User: What surface does this antibody Fv cover on its target, a UPF0033 domain-containing protein from the Terrabacteria group?

Target: MSNSADLAIADRWDAEDLGCGELVMKLRSRMLALNPGEIFELIATDEGAIIDIPAWCSLTGHTLAVAQPPRFLIRRKDS

Starting Fv: VH: QVQLVQSGAEVKKPGSSVKVSCKASGYTFSKVYLHWVRQAPGQGLEWIGAILPGEGKAAYNQKFKGRATITADKSTSTAYMELSSLRSEDTAVYYCARELQIDGIPESALAVWGQGTLVTVSS VL: QIQLTQSPSSLSASVGDRVTITCSASSSITFLYWYQQKPGKAPKAWIYKTSNLESGVPSRFSGSGSGTDYTLTISSLQPEDFATYYCQQSEGAPFTFGGGTKVEIK

Predicted structure:
């Protein structure tokens, strides 16, 4: 009972339907402003986000903790 | 060691296009953002855009959207920037630059720069 | 987009002087980056994340600031410090640079 992990959102951004190149570039800047291990909430309605956000996370080393489009929770790379 | 080697200087007529190449070596090309920055003679630095080559989609400064096209060829580790509908004010040195990485963590600093490609647009 | 205003646009100082260059952002940013450029050469990354010196940058250089106001300081100017210095922000696209500060040695 003493140790529950809570998923605390350090920052969030509603990107609406922003296009994928600009989407991931702005997401990247916001992720780099976080501390390692912190969680970012992204809302992205662009049709390509379902493919591009997971691929981007895999390439950059960030962890995609939740993918329930249009909602994504991304954990900043620890190291 | 990390290197970015750019294509040579170009002289162009107004209304034409130019495509500048940037060959990367010494790092995992697909996983690090590569940027394009230009500098007109006697002027400051202007960001054109960037690409993460593994993802393949570029971000642009809105000023250049519709005229600039940034691409990457992973098989040759080469990035390209093409600028169309050239005008005399596009005369500049065009640089590619790779971001800084510390222990695999990217930083937004542009740590490794190509030698620059002078593009001269004159009639 | 976030505009960066550098001041002064140029300065002339003697060897040994303390030099301070300012960079003001039009809205709050998290980190600021500095570049040194010598004539005919590509820019060199100089200071990253506001205050961290790039490898090989002499300890007479320092960076500080937060929010909208940032500085680069040279504690004792040397002849090799003749260059133009640019600030840069990366809060999002587009990345923007300050207009530059040209440092000349008297």

Advisor: It covers a mostly helical face with both nonpolar and charged side chains, and reaches the C-terminal tail. All structures and outcomes here are computed predictions, not experimental measurements. HC and LC mark the binder's heavy and light chains, and numbering is sequential along each chain. Each variant is made from, and compared with, the template, meaning the best design so far.

User: What does HC p.Tyr33Phe do?

Advisor: Computed binding goes down. In CDR-H1, HC Tyr33 rests against target Met25 and Arg28 and hydrogen-bonds to target Trp56. Phenylalanine keeps the ring but lacks the hydroxyl, so losing that bond is a plausible cause, although the variant's placement is too uncertain to confirm it.

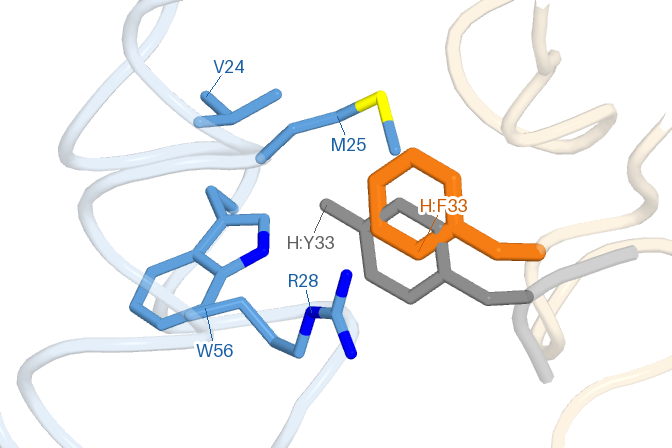
HC p.Tyr33Phe is shown with the old side chain gray, the new one orange, and target Val24, Met25, Arg28 and Trp56 blue. These views use one predicted model apiece and draw its polar contacts as dashes; the text counts only contacts that most of the models share.

User: How about HC p.Gly54Met + LC p.Ala93Glu?

Advisor: This is a far poorer predicted binder. HC Gly54 in CDR-H2 only grazes target Leu59, as LC Ala93 in CDR-L3 does target Met25 and Lys26. No reliable arrangement emerges for the variant. Methionine might strain a turn that needs glycine, or glutamate might crowd target Met25, but the two effects cannot be separated.

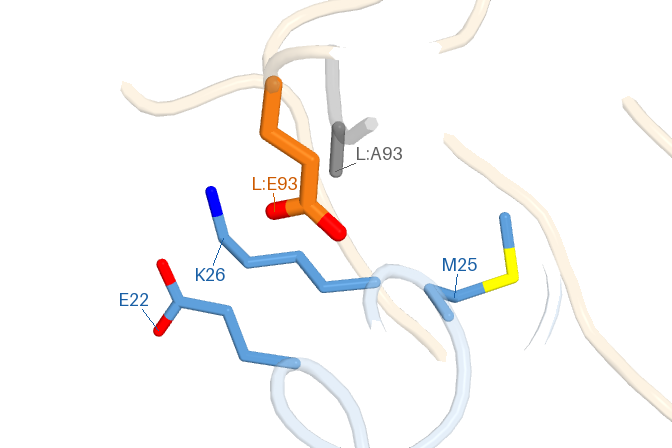
LC p.Ala93Glu appears beside target Glu22, Met25 and Lys26.

User: And HC p.Leu52Asp?

Advisor: Predicted binding is sharply reduced. HC Leu52 in CDR-H2 lightly brushes target Trp56, Leu59 and Thr60. The new contacts are uncertain, but a carboxylate probably pays a high price for shedding water beside this largely nonpolar patch.

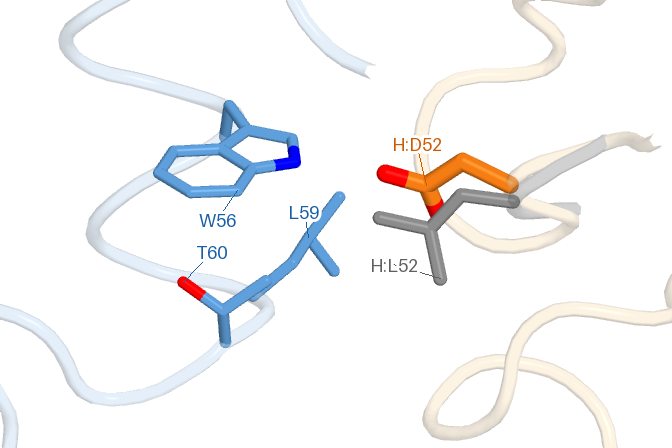
HC p.Leu52Asp is overlaid on the template's pose, near target Trp56, Leu59 and Thr60.

User: What happens with HC p.Glu99Asp + HC p.Ile105Leu?

Advisor: The pair is expected to hurt badly. Both sit in CDR-H3, where HC Glu99 forms a salt bridge with target Arg28 and HC Ile105 lies against target Ser79. Aspartate may be too short for the bridge, and leucine branches differently. With no trustworthy model of the complex, neither edit can be singled out.

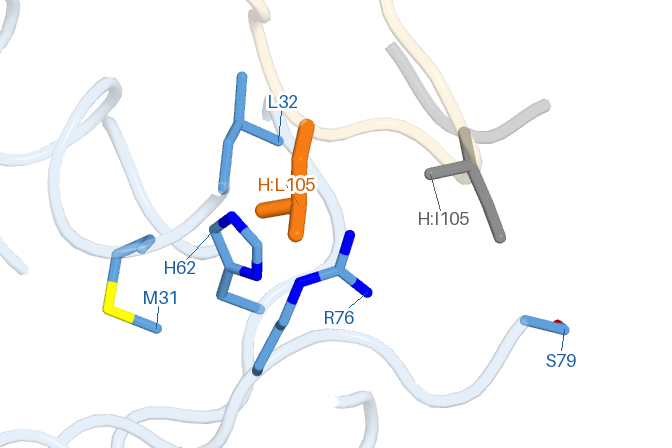
HC p.Ile105Leu is superimposed on the template's pose, with target Met31, Leu32, His62, Arg76 and Ser79.

User: How does HC p.Asp103Tyr fare?

Advisor: It is computed to be strongly unfavorable. HC Asp103 in CDR-H3 makes only glancing contact with target Ser79, and the variant cannot be placed reliably. The contacts do not explain so large a loss; perhaps the aspartate supports the loop's shape.

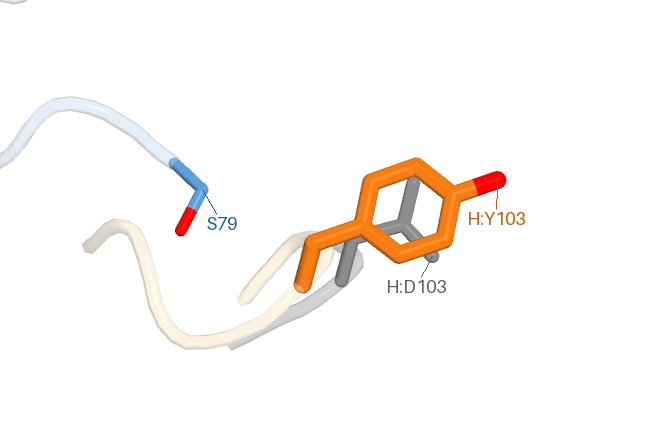
HC p.Asp103Tyr is laid onto the template's pose beside target Ser79.

User: What about LC p.Thr30Lys + LC p.Phe95Tyr?

Advisor: Predicted binding is improved, and this variant becomes the template. In CDR-L1, LC Thr30 hardly reaches target Ala33, whereas the longer lysine settles against it. In CDR-L3, LC Tyr95 keeps the ring contact with target Met25, which framework HC Trp47 now also meets. Fuller packing may explain the gain, though neither edit can take the credit alone.

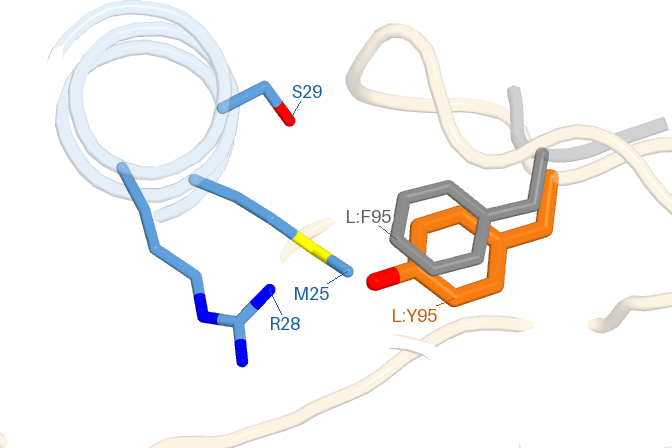
LC p.Phe95Tyr is shown with target Met25, Arg28 and Ser29.

User: What is the effect of HC p.Ser108Gly?

Advisor: Computed binding goes down steeply. HC Ser108 in CDR-H3 hydrogen-bonds to target Arg28. Glycine has no hydroxyl and makes a backbone more flexible, and either change could matter, but the variant's geometry remains unresolved.

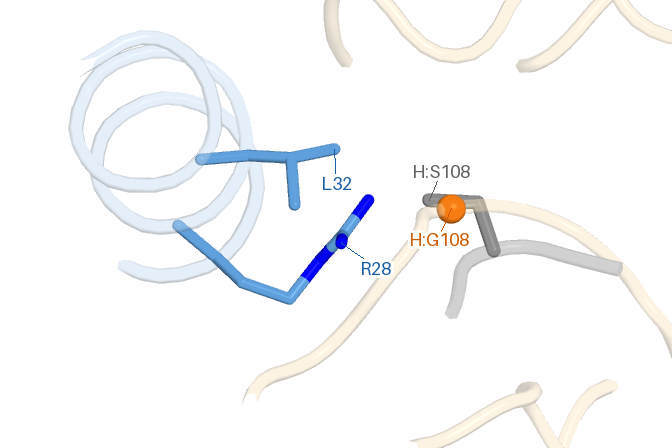
HC p.Ser108Gly appears with target Arg28 and Leu32.

User: And HC p.Ala59Tyr?

Advisor: The result is a much poorer predicted binder. HC Ala59 in CDR-H2 fits closely against target Gly21, Glu22 and Met25. A tyrosine ring probably needs more room than this helix surface allows, though there is no dependable structure to show it.

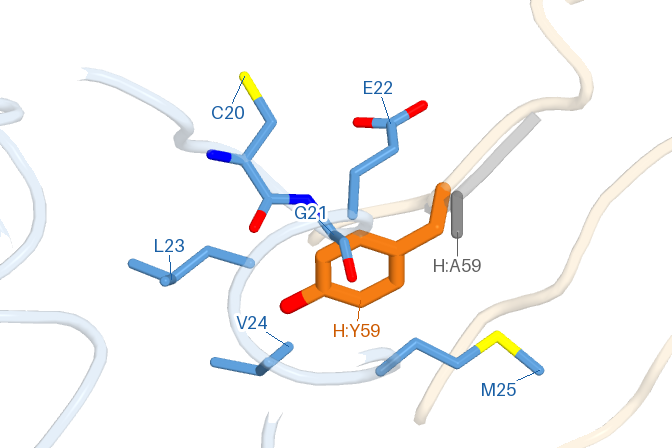
HC p.Ala59Tyr is overlaid on the template's pose, alongside target Cys20 through Met25.

User: How does HC p.Tyr33Ile compare with the template?

Advisor: Predicted binding is greatly reduced. Isoleucine lacks both the flat ring that meets target Met25 and Arg28 and the hydroxyl for target Trp56. Its own contacts are uncertain, but nonpolar bulk alone seems insufficient here.

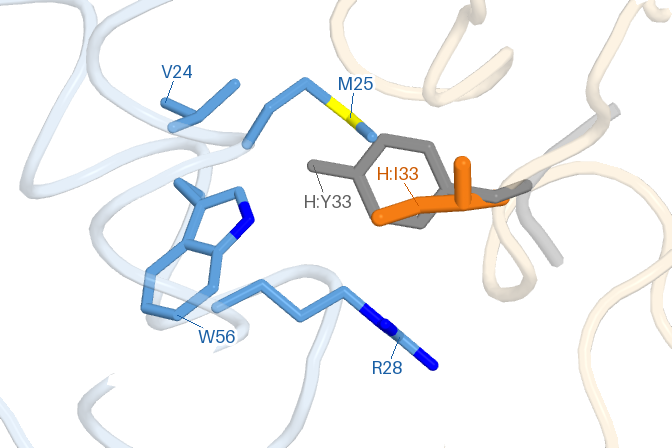
HC p.Tyr33Ile is drawn among target Val24, Met25, Arg28 and Trp56.

User: What does HC p.Ala59Arg give?

Advisor: It is expected to hurt severely. Although the alanine adjoins target Glu22, offering that acid a positive partner yields no convincing complex. As with tyrosine, the likely difficulty is a large side chain in a small space.

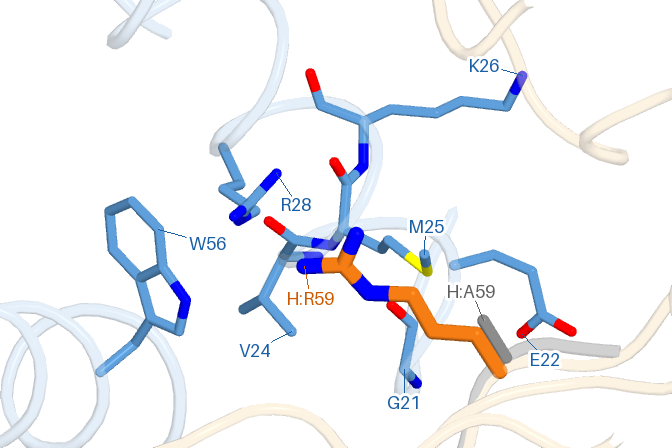
HC p.Ala59Arg is laid onto the template's pose, with target residues including Gly21, Glu22 and Met25.

User: What about HC p.Glu99Tyr?

Advisor: Computed binding drops a long way. Neutral, bulky tyrosine cannot reproduce the salt bridge to target Arg28, and where the variant sits is unclear. Together with the aspartate-containing pair, this suggests that glutamate's charge, and possibly its reach, matters.

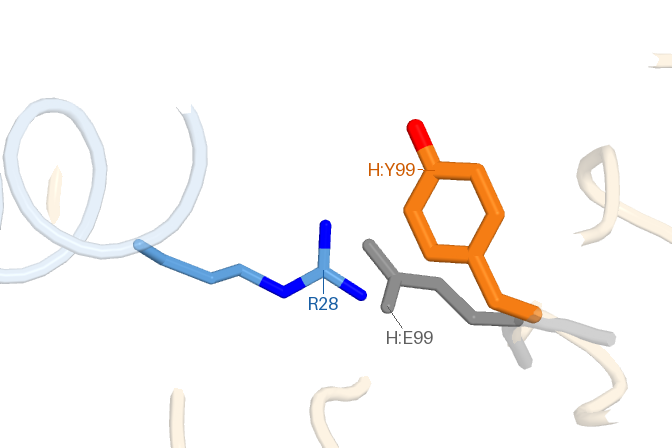
HC p.Glu99Tyr is superimposed on the template's pose next to target Arg28.

User: And HC p.Glu55Phe?

Advisor: This is a far better predicted binder and becomes the template. HC Glu55 in CDR-H2 holds a negative charge close to target Asp52. Phenylalanine instead lies against target Val24, Asp52 and Trp56, so it probably both relieves repulsion and covers nonpolar surface. The gain comes even though HC Trp47 loses its contact with target Met25 and LC Lys49 approaches the similarly charged target Arg76.

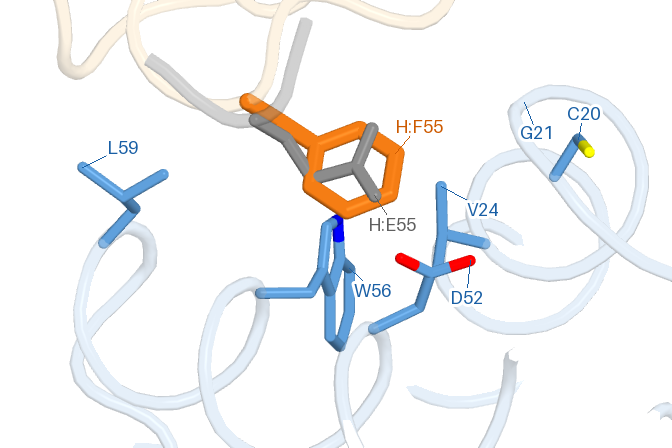
HC p.Glu55Phe is shown with target Cys20, Gly21, Val24, Asp52, Trp56 and Leu59.

User: What happens with HC p.His35Met?

Advisor: Computed binding goes up, and the edit joins the template. HC His35 in CDR-H1 only skims target Met25, while flexible, nonpolar methionine nestles against it, plausibly a better match. CDR-H3 contacts also change: HC Ile105 moves from target Ser79 to Asp78, and target Arg76 gains a backbone hydrogen bond with HC Pro106 and a salt bridge with HC Glu107.

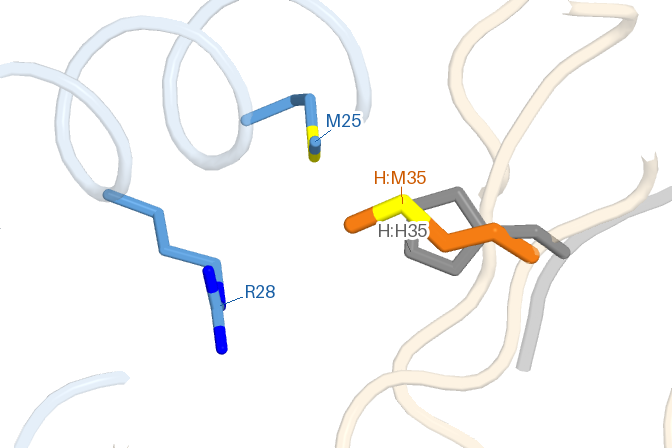
HC p.His35Met appears beside target Met25 and Arg28.

User: How does LC p.Ser90Arg fare?

Advisor: It is computed to be highly unfavorable. This CDR-L3 position keeps its backbone hydrogen bond to target Ser29, but arginine brings a positive charge near target Arg28, making repulsion a likely cause. HC Met35, Lys57 and Ile105 lose their packing with target Met25, Cys20 and Asp78, respectively. New hydrogen bonds from LC Glu91 and Tyr95 to target Ser29, and contact between HC Phe55 and target Cys20, evidently do not compensate.

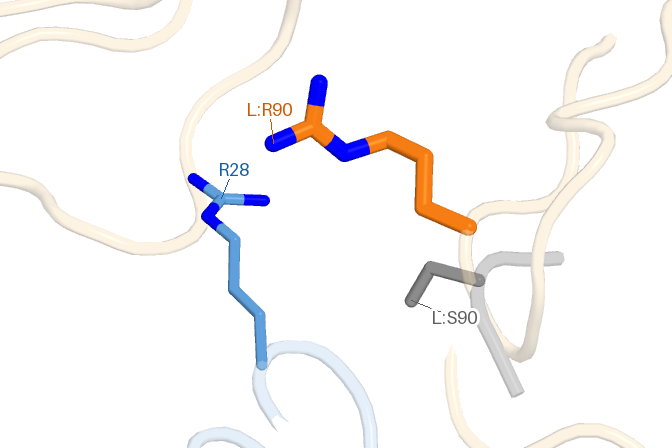
LC p.Ser90Arg is drawn with target Arg28.

User: What does HC p.Tyr33Asn do?

Advisor: Predicted binding is reduced. Asparagine scarcely reaches target Met25 and Arg28, and the hydrogen bond to target Trp56 disappears. Other contacts shuffle, with HC Pro106 losing its bond to target Arg76. Phenylalanine, isoleucine and asparagine all fall short, which suggests that this site uses ring and hydroxyl together.

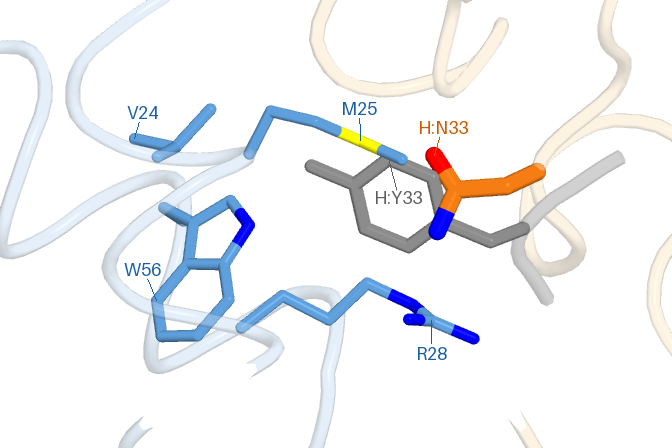
HC p.Tyr33Asn is shown among target Val24, Met25, Arg28 and Trp56.

User: How about HC p.Ala59Tyr + LC p.Phe31Thr?

Advisor: Computed binding falls sharply. HC Tyr59 adds target Gly21 to the alanine's contacts with Glu22 and Met25, but HC Tyr60 loses its backbone hydrogen bond to target Glu22, and HC Lys57 leaves target Cys20. In CDR-L1, LC Phe31 rests on target Ala33, whereas threonine finds no lasting partner. The tyrosine is unfavorable alone on an earlier template, so it probably contributes; the threonine's share is unknown.

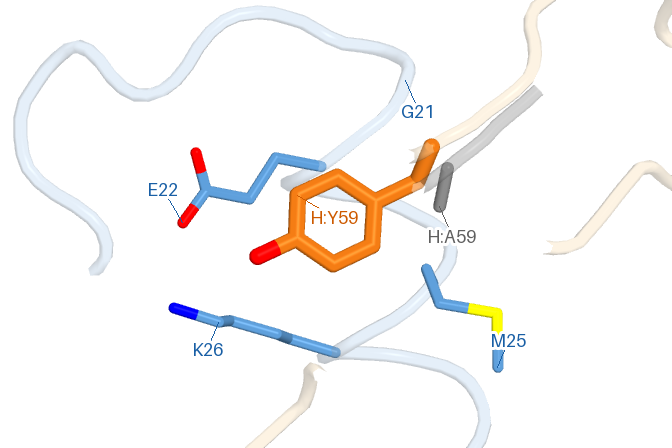
HC p.Ala59Tyr appears with target Gly21, Glu22, Met25 and Lys26.

User: And HC p.Leu52Val?

Advisor: That edit is expected to hurt. In this template, HC Leu52 sits against target Leu59. Valine gives that up and only grazes target Trp56, although HC Tyr33 gains packing there. Considering aspartate too, the position appears to need length as well as nonpolar character.

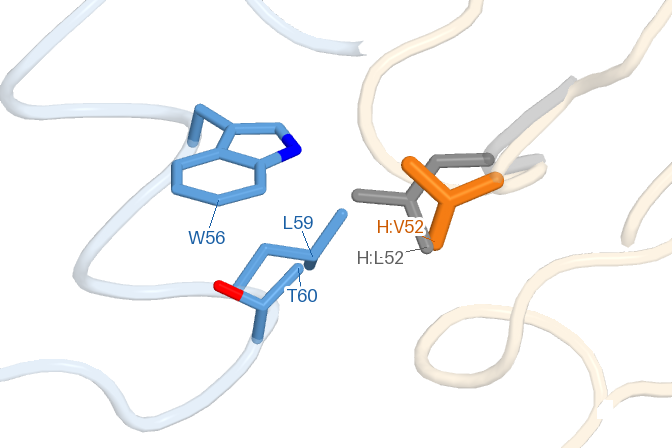
HC p.Leu52Val is drawn beside target Trp56, Leu59 and Thr60.

User: What about HC p.Met35Val + HC p.Ile105Thr?

Advisor: It is a poorer predicted binder. HC Val35 loses the methionine's contact with target Met25. HC Thr105 trades packing at target Asp78 for contact with Ser79 and a hydrogen bond to its backbone, while HC Pro106 and Glu107 lose their bonds to target Arg76. The losses seem to outweigh the new bond, but either edit could be responsible.

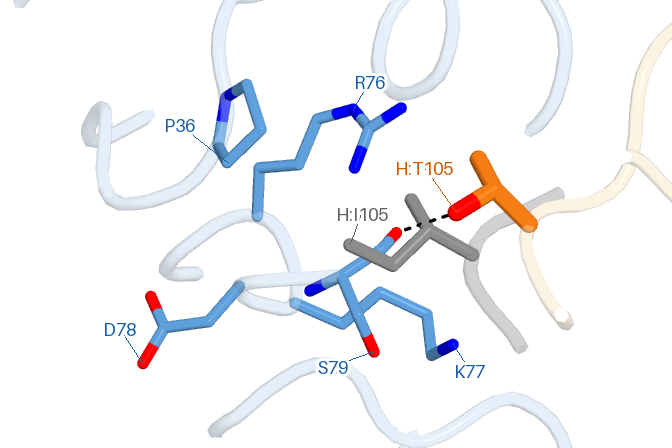
HC p.Ile105Thr is shown with target Pro36 and Arg76 through Ser79.

User: Which design ranks best overall?

Advisor: The template carrying HC p.His35Met + HC p.Glu55Phe + LC p.Thr30Lys + LC p.Phe95Tyr does. It is a far better predicted binder than the start, and its interface is modelled with confidence.

Its sequence: VH: QVQLVQSGAEVKKPGSSVKVSCKASGYTFSKVYLMWVRQAPGQGLEWIGAILPGFGKAAYNQKFKGRATITADKSTSTAYMELSSLRSEDTAVYYCARELQIDGIPESALAVWGQGTLVTVSS VL: QIQLTQSPSSLSASVGDRVTITCSASSSIKFLYWYQQKPGKAPKAWIYKTSNLESGVPSRFSGSGSGTDYTLTISSLQPEDFATYYCQQSEGAPYTFGGGTKVEIK

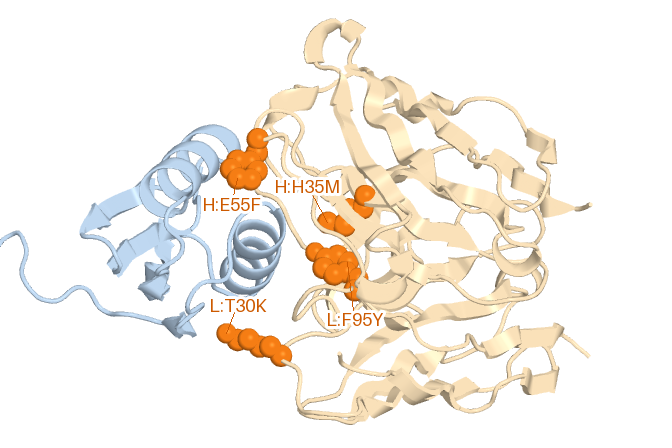
The whole final complex shows the target in pale blue, the binder in pale orange, and side chains that differ from the start as orange spheres.

User: What does this target want from a binder?

Advisor: The predictions favor a close, largely nonpolar surround for target Met25, built from HC Tyr33, Met35, Trp47, Ala50 and Ala59 and LC Tyr95. HC position 33 does best with tyrosine, which also bonds to target Trp56, and HC position 59 with a small side chain. The patch of target Val24, Trp56 and Leu59 suits the aromatic HC Phe55 and the reach of HC Leu52.

Around that core, they favor complementary charges: HC Glu99 with target Arg28, HC Lys57 with target Asp52, HC Lys65 with target Glu22, and HC Glu107 with target Arg76. LC Lys30 and Phe31 cover the edge at target Ala33. HC Asp103 and Ser108 are best retained, even though contacts do not explain the aspartate's importance.

The predictions argue against acids at HC positions 52 and 55, bulk at HC position 59, arginine at LC position 90 beside target Arg28, and shorter side chains that give up existing packing.